The surface this binder covers on SixA, a phosphohistidine phosphatase from Acidobacteriota, is built from strands and the helices and loops around them. It is rich in leucine and alanine, with arginines, threonines and glutamates scattered among them. The binder is a helical miniprotein of 69 residues. All structures and binding effects here are inferred by computation, and none has been observed experimentally.

Target sequence: MRAVRIHLLRHAEAEEASETGRDADRRLTDAGRKRTREMARALAALEPALSAVLVSPLVRSRQTAEPVAEACGFTGEVAETRALLPGADPEEVLEELARLGAESCLLVGHMPHLGRLLGRLLAGRRTTLEVPMKKAALALLETGRDPRTAAAELRLYLTPRALSKLR

Starting binder: DDDDDDGGSEALLKAVSKANSKLLRRGVKKVRKNAKKNGGKVAPKVLKRFEKALEKAEEKQVKVIKAAL

Each variant adds a few substitutions to the running best, initially the starting binder, and is compared with it.

The first variant combines p.Arg32Leu and p.Lys66Leu. Arg32, in the binder's third helix, hydrogen-bonds to the backbone of target Leu122 and rests against Ala123, while Lys66, in the fourth, only grazes the target's tail. The predicted outcome is a loss of affinity. Leu66 settles against target Leu166 and Leu32 still reaches Ala123, but a leucine side chain cannot make the hydrogen bond, which may be the cost. Binder Ser17 also loses a hydrogen bond to target Arg155, and binder Phe50 its contact with Leu122.

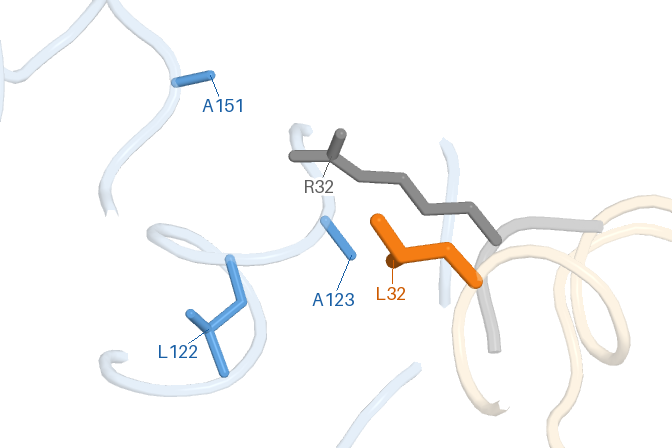
The p.Arg32Leu site with target Leu122, Ala123 and Ala151, showing the old side chain in gray, the new in orange and target residues in blue. Dashes in these pictures mark polar contacts in a single prediction; some don't hold up in repeat predictions, and the text doesn't count them.

Next come p.Leu24His and p.Gly40Gln. Leu24 lies against target Leu154, and Gly40, in a loop, shares a backbone hydrogen bond with target Thr128. Incorporating both is predicted to reduce affinity sharply, and no reliable pose emerges. Histidine brings polarity to a greasy contact, and the loop may need glycine's unusual backbone freedom.

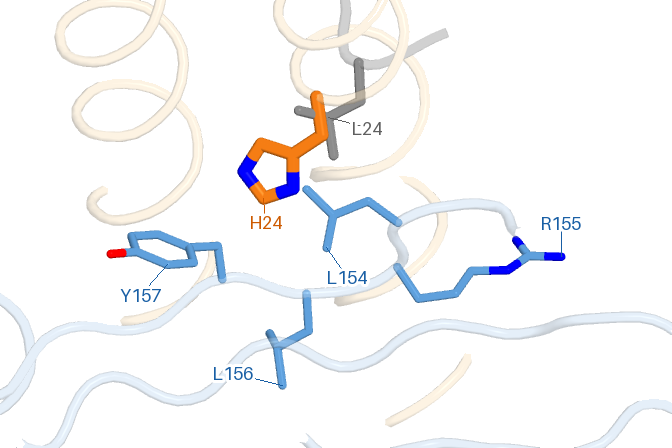
The p.Leu24His site beside target Leu154 through Tyr157.

In another variant, p.Leu13Phe, p.Gly40Ala and p.Val62Leu each enlarge a side chain. Leu13 touches target Leu140, Gly40 holds target Thr128, and Val62 meets target Ala162 and Leu166. The mutant is classed as strongly affinity-reducing in the prediction, without a trustworthy pose. Crowding is plausible, and so is trouble in the loop, since both variants replacing Gly40 fare badly.

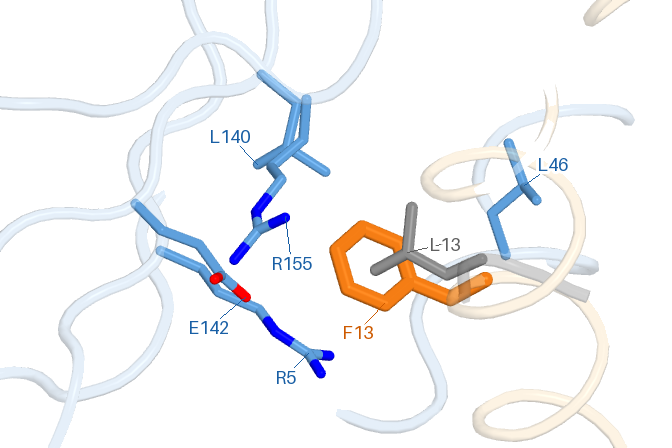
The p.Leu13Phe site with target Leu46, Leu140 and Arg155.

The trio p.Leu24Tyr, p.Arg25Pro and p.Phe50His alters the binder's third and fourth helices. Leu24 contacts target Leu154, Arg25 forms a salt bridge with target Glu153, and Phe50 sits on target Leu122 and Val131. The computed outcome is a large loss of affinity, with the binder's placement uncertain. Proline tends to break helices, and the other substitutions put polar groups into hydrophobic contacts, so any could be responsible.

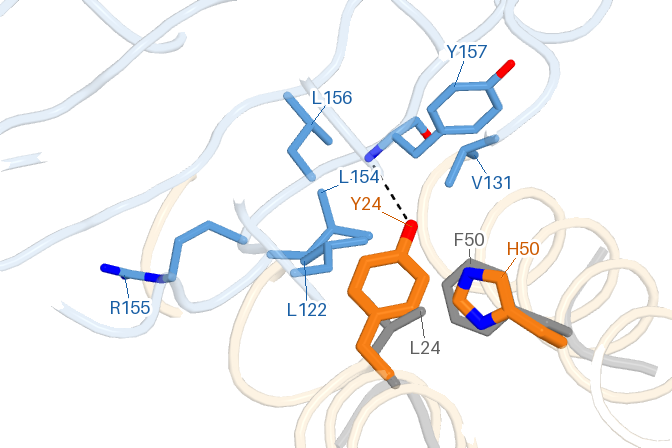
The p.Leu24Tyr and p.Phe50His sites with target Leu122, Val131 and Leu154.

Charges arrive with p.Leu13Glu and p.Gln61Arg. Leu13 leans on target Leu140, while Gln61 hydrogen-bonds to the backbone of target Arg155 and Tyr157 and touches Leu156. Adding the pair is expected to reduce affinity greatly, and no dependable complex is modelled. Glutamine's amide can both donate and accept hydrogen bonds along a strand, whereas arginine's side chain only donates. Burying a glutamate could also be costly.

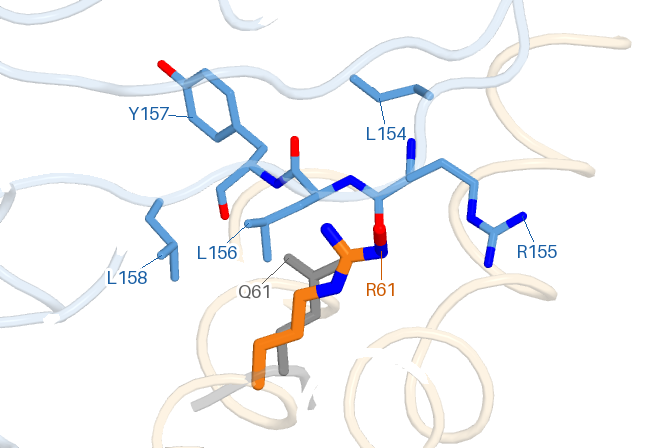
The p.Gln61Arg site along target Leu154 through Leu158.

Both p.Glu51Lys and p.Leu54Val fall in the fourth helix, where Glu51 rests on target Pro132 and Leu54 on target Tyr157. The prediction classes this mutant as strongly affinity-reducing and cannot place it reliably. Valine is shorter than leucine and less comfortable in a helix, while the reversed charge at 51 may add to the damage.

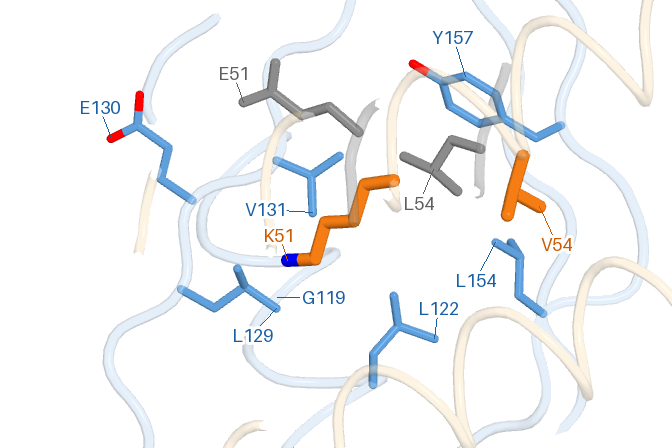
The p.Leu54Val and p.Glu51Lys sites, overlaid on the earlier design's pose, with target Val131, Leu154 and Tyr157.

With p.Arg32His and p.Ile65Gln, the residues replaced are the arginine bonded to the backbone of target Leu122 and an isoleucine against target Leu166. The prediction is a steep loss of affinity, with no settled pose. Histidine probably lacks arginine's reach, and glutamine is a polar partner for a leucine.

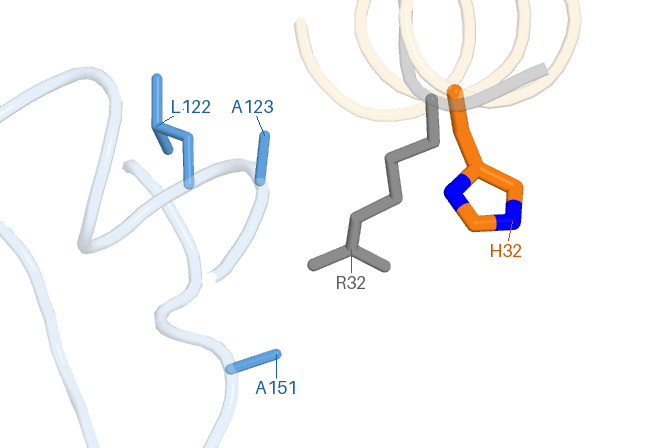
The p.Arg32His site, overlaid on the earlier design's pose, with target Leu122, Ala123 and Ala151.

The next variant pairs p.Leu54Tyr, at the contact with target Tyr157, and p.Lys66Val, where lysine skims target Lys165, Leu166 and Arg167. Incorporating them is predicted to lower affinity severely, leaving the pose in doubt. A rigid aromatic ring may be too bulky for position 54.

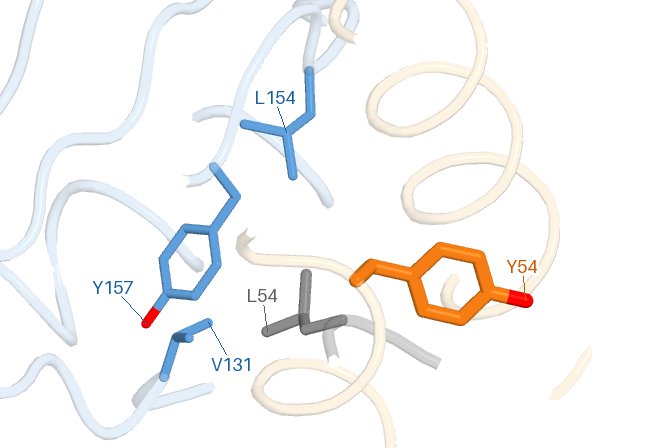
The p.Leu54Tyr site, overlaid on the earlier design's pose, with target Val131, Leu154 and Tyr157.

Now p.Val16Ser, p.Glu51Lys and p.Glu58Ile go in together. Val16 brushes target Leu46 and Leu156, and Glu51 touches target Pro132. Glu58 hydrogen-bonds to the side chain and backbone of target Thr159 and lies against Ala162. The computed classification is strongly affinity-reducing, with no credible pose. Lysine at 51 is again a suspect, though isoleucine's branched bulk at 58 or the polar serine could matter as much.

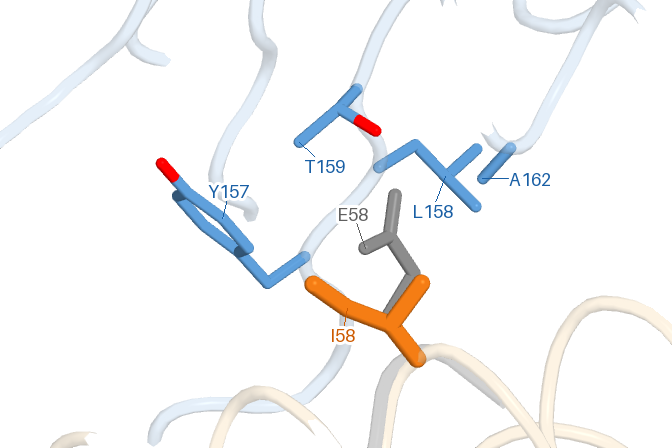
The p.Glu58Ile site with target Tyr157, Thr159 and Ala162.

The substitutions p.Arg25Asn and p.Glu58Lys replace the binder's partners for target Glu153 and Thr159, respectively. The predicted outcome is a large loss of affinity, and the binding mode is unresolved. Asparagine is a poor helix former, and lysine may be unwelcome near the target's own positive charges.

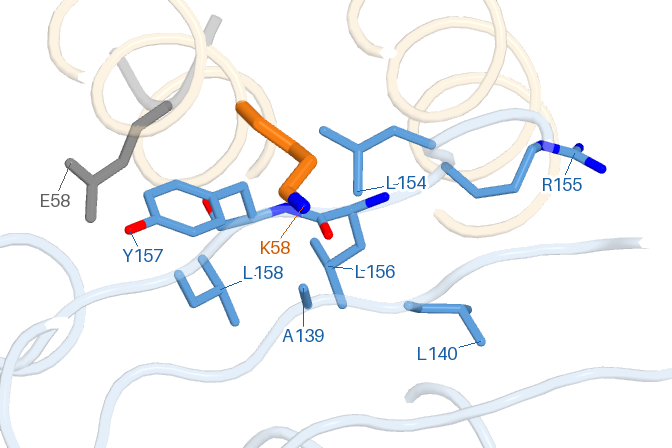
The p.Glu58Lys site, overlaid on the earlier design's pose, with target Arg155, Tyr157 and Leu158.

Then come p.Ala35Gly, p.Glu51Arg and p.Glu59Ile. Ala35 touches target Thr127, Glu51 touches target Pro132, and Glu59 has no lasting partner. Making all three is expected to cut affinity heavily, and no convincing pose appears. Glycine can loosen a helix, and removing acidic residues may strain an already lysine-rich binder.

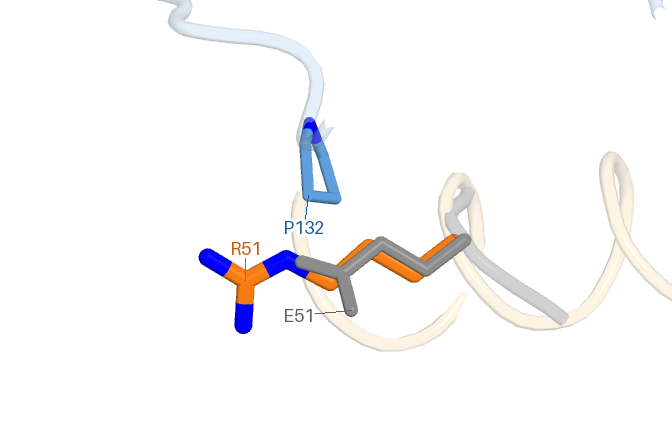
The p.Glu51Arg site beside target Pro132.

Near opposite ends of the binder, p.Ser9Ala changes a residue against target Pro48 and p.Lys66Val changes the lysine skimming the target's tail. The mutant is classed as roughly affinity-neutral in the prediction and is not kept. Ala9 touches target Leu46 as well as Pro48, and Val66 meets Leu166, apparently to little net effect. Since valine is tolerated here, Tyr54 looks the likelier problem in their earlier pairing.

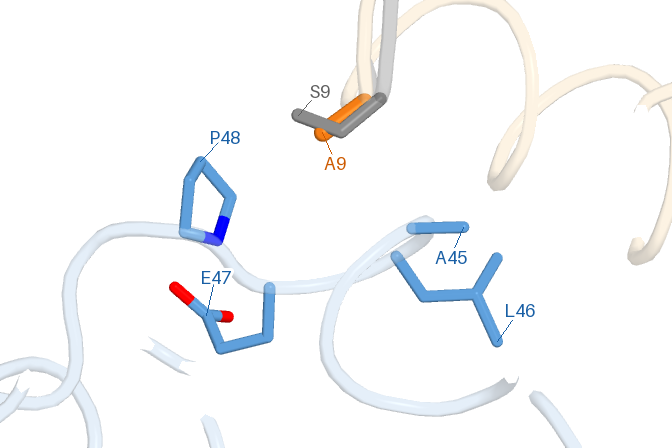
The p.Ser9Ala site with target Ala45 through Pro48.

The pair p.Ser17Gly and p.Glu58Arg replaces two hydrogen-bonding residues, Ser17 at target Arg155 and Glu58 at target Thr159. The computed outcome is a major loss of affinity. Gly17 hardly reaches Arg155, and binder Leu13 comes away from target Leu140. Arg58 still touches Thr159 but sits close to target Arg161, so repulsion probably contributes, alongside a helix weakened by glycine.

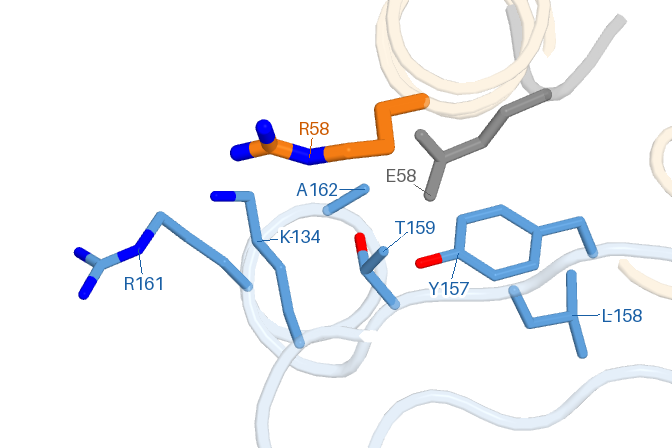
The p.Glu58Arg site with target Thr159, Arg161 and Ala162.

Another variant carries p.Leu24Ala, p.Arg25His and p.Ile65Leu, whose original residues meet target Leu154, Glu153 and Leu166, respectively. Incorporating them is predicted to leave affinity about the same, so the starting binder remains the running best. Ala24 only grazes Leu154 and His25 loses the salt bridge, but Leu65 adds target Leu46 and Leu158, and binder Glu10 pairs with target Arg5. Either gains offset losses, or the contacts at 24 and 25 matter little.

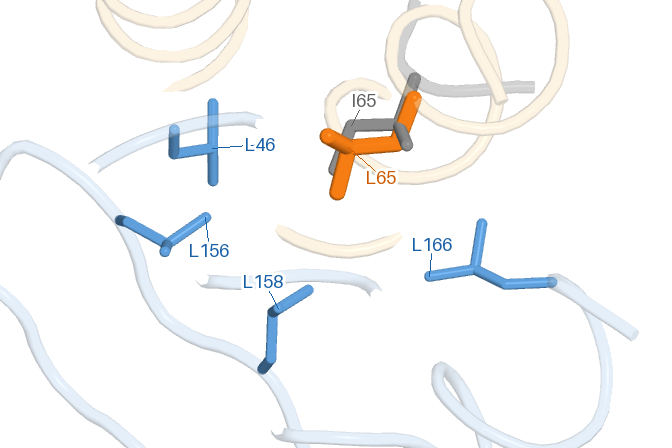
The p.Ile65Leu site with target Leu46, Leu158 and Leu166.

Side by side, p.Phe50Tyr and p.Glu51Ser alter the ring on target Leu122 and Val131 and the glutamate on target Pro132. The predicted classification is strongly affinity-reducing. Tyr50 keeps the same partners, while Ser51 nearly loses Pro132. The contacts alone hardly explain so large a drop, though a hydroxyl among hydrophobic residues may be costly.

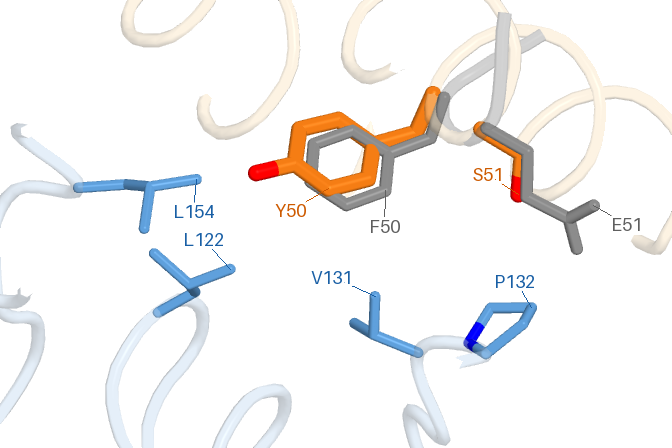
The p.Phe50Tyr and p.Glu51Ser sites with target Leu122, Val131 and Pro132.

Next, p.Leu54Met accompanies p.Lys66Leu. Leu54 lies on target Tyr157, and Lys66 has only a glancing contact with the target's tail. The predicted outcome is a gain of affinity, making this variant the running best. Met54 reaches target Val131 and Leu154 as well as Tyr157, and Leu66 rests on Leu166. Elsewhere, binder Val16 and Leu47 pick up target Leu156 and Leu129, while binder Ser17 and Gln61 loosen their holds on the strand. Flexible, unbranched methionine seems to fill a space that valine and tyrosine may fit poorly, though the credit is shared. Leu66's presence here also points toward Leu32 as the first variant's weakness.

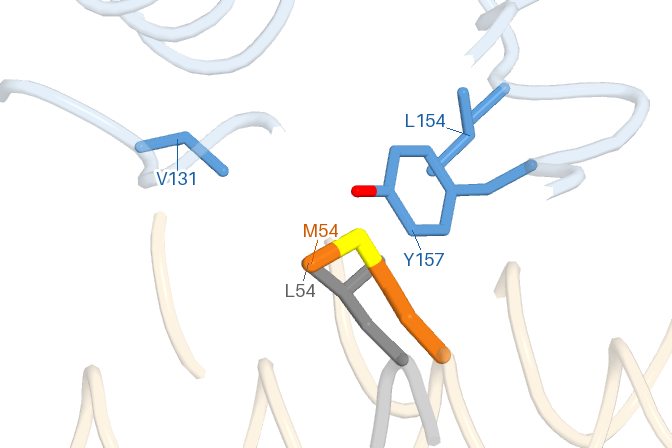
The p.Leu54Met site with target Val131, Leu154 and Tyr157.

On this new background come p.Asp6Glu, p.Glu58Val and p.Lys63Tyr. Asp6 has no steady partner, and Lys63 brushes target Leu166. Glu58 hydrogen-bonds to target Thr159 and also touches Leu158 and Ala162. Incorporating the three is expected to reduce affinity sharply, and the pose becomes unreliable. Like isoleucine, valine branches close to the backbone, which may fit badly at 58.

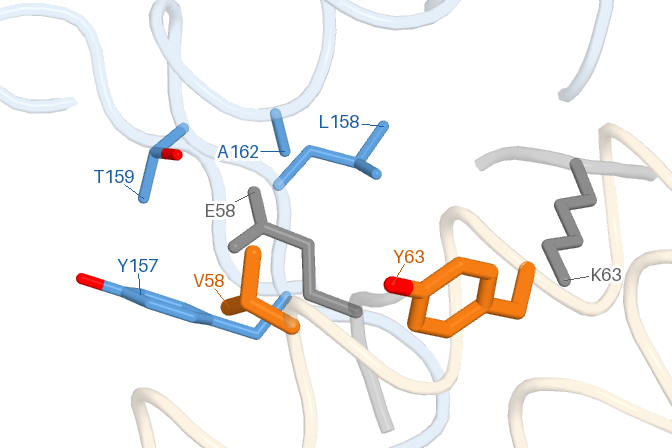
The p.Glu58Val site with target Tyr157, Thr159 and Ala162.

The set p.Ser17Glu, p.Glu51Met and p.Glu58Ala also starts from the Met54 and Leu66 design. There, Ser17 hydrogen-bonds to target Arg155, Glu51 touches target Pro132, and Glu58 bonds to target Thr159. The prediction classes the mutant as affinity-enhancing, and it becomes the running best. Glu17 forms salt bridges with target Arg5 and Arg155, Met51 covers target Val131 and Pro132, and Ala58 tucks against target Tyr157. Binder Glu59 gains a salt bridge to target Lys165, and binder Ser9 moves from target Pro48 to Glu47, although binder Val16 loses target Leu156.

Complementary charge and broader hydrophobic contact probably both help. Glu58's hydrogen bonds are evidently dispensable in this combination, so earlier trouble there may owe more to shape or charge.

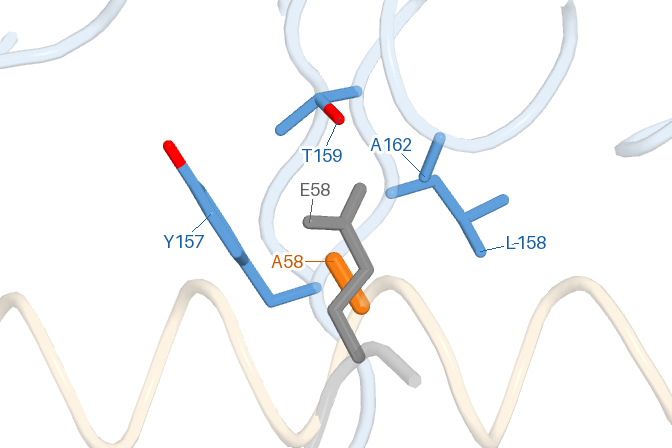
The p.Glu58Ala site with target Tyr157, Thr159 and Ala162.

To that design are added p.Ser9Tyr and p.Arg32Ile. Ser9 hydrogen-bonds to target Glu47, and Arg32 now bonds to the backbones of target Leu122 and Ala152. The computed outcome is a large loss of affinity. Tyr9 and Ile32 still touch target Glu47 and Ala123, respectively, but the hydrogen bonds are gone. Binder Leu47 and Phe50 slip from target Leu129 and Leu122, and new contacts from binder Val31, Glu55 and Ala58 apparently do not compensate. Every variant replacing Arg32 fares worse, suggesting that it anchors this region.

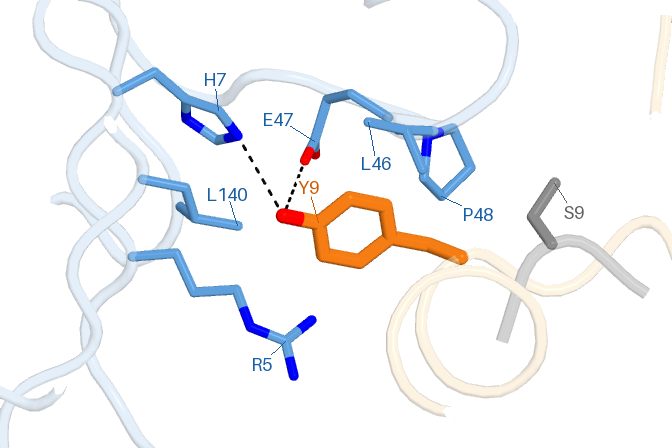
The p.Ser9Tyr site, with the old binder overlaid on the new pose, near target Leu46, Glu47 and Pro48.

The best design overall therefore carries p.Ser17Glu, p.Glu51Met, p.Leu54Met, p.Glu58Ala and p.Lys66Leu. It is predicted to bind far better than the starting binder, with a confidently modelled interface.

Final binder: DDDDDDGGSEALLKAVEKANSKLLRRGVKKVRKNAKKNGGKVAPKVLKRFMKAMEKAAEKQVKVILAAL

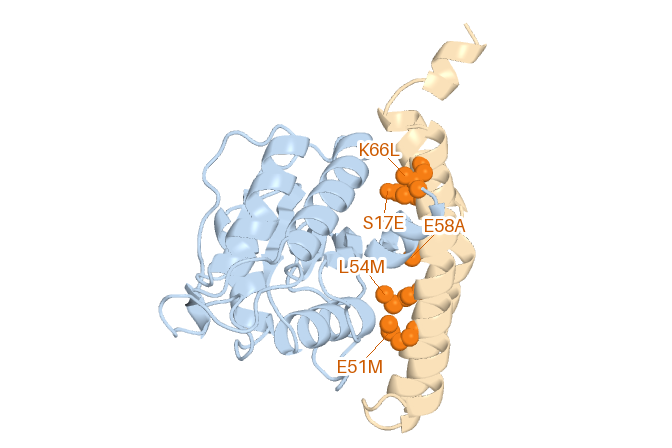
The final complex, with the target in pale blue, the binder in pale orange and side chains differing from the start as orange spheres.

For this target, the predictions favor a broad hydrophobic face secured by well-placed polar groups, although substitutions always came in groups and each position's role is an inference. At the center, they favor phenylalanine at binder position 50 and flexible methionines at 51 and 54, together covering target Leu122, Val131, Pro132, Leu154 and Tyr157, with a small alanine at 58. Aliphatic residues at binder positions 12, 13, 62, 65 and 66 cover the patch around target Leu46 and Leu166.

The favored polar anchors on the binder are glutamate at 17, facing target Arg5 and Arg155, and Arg32, Gly40 and Gln61, which all hydrogen-bond to the target's backbone. Binder positions 24 and 25 seem to have some latitude, though not for rings at 24 or helix-disrupting residues at 25. The predictions argue against replacing Arg32 or Gly40, and against positive charge at 51 or 58, polar rings at 50, valine or tyrosine at 54, and valine or isoleucine at 58.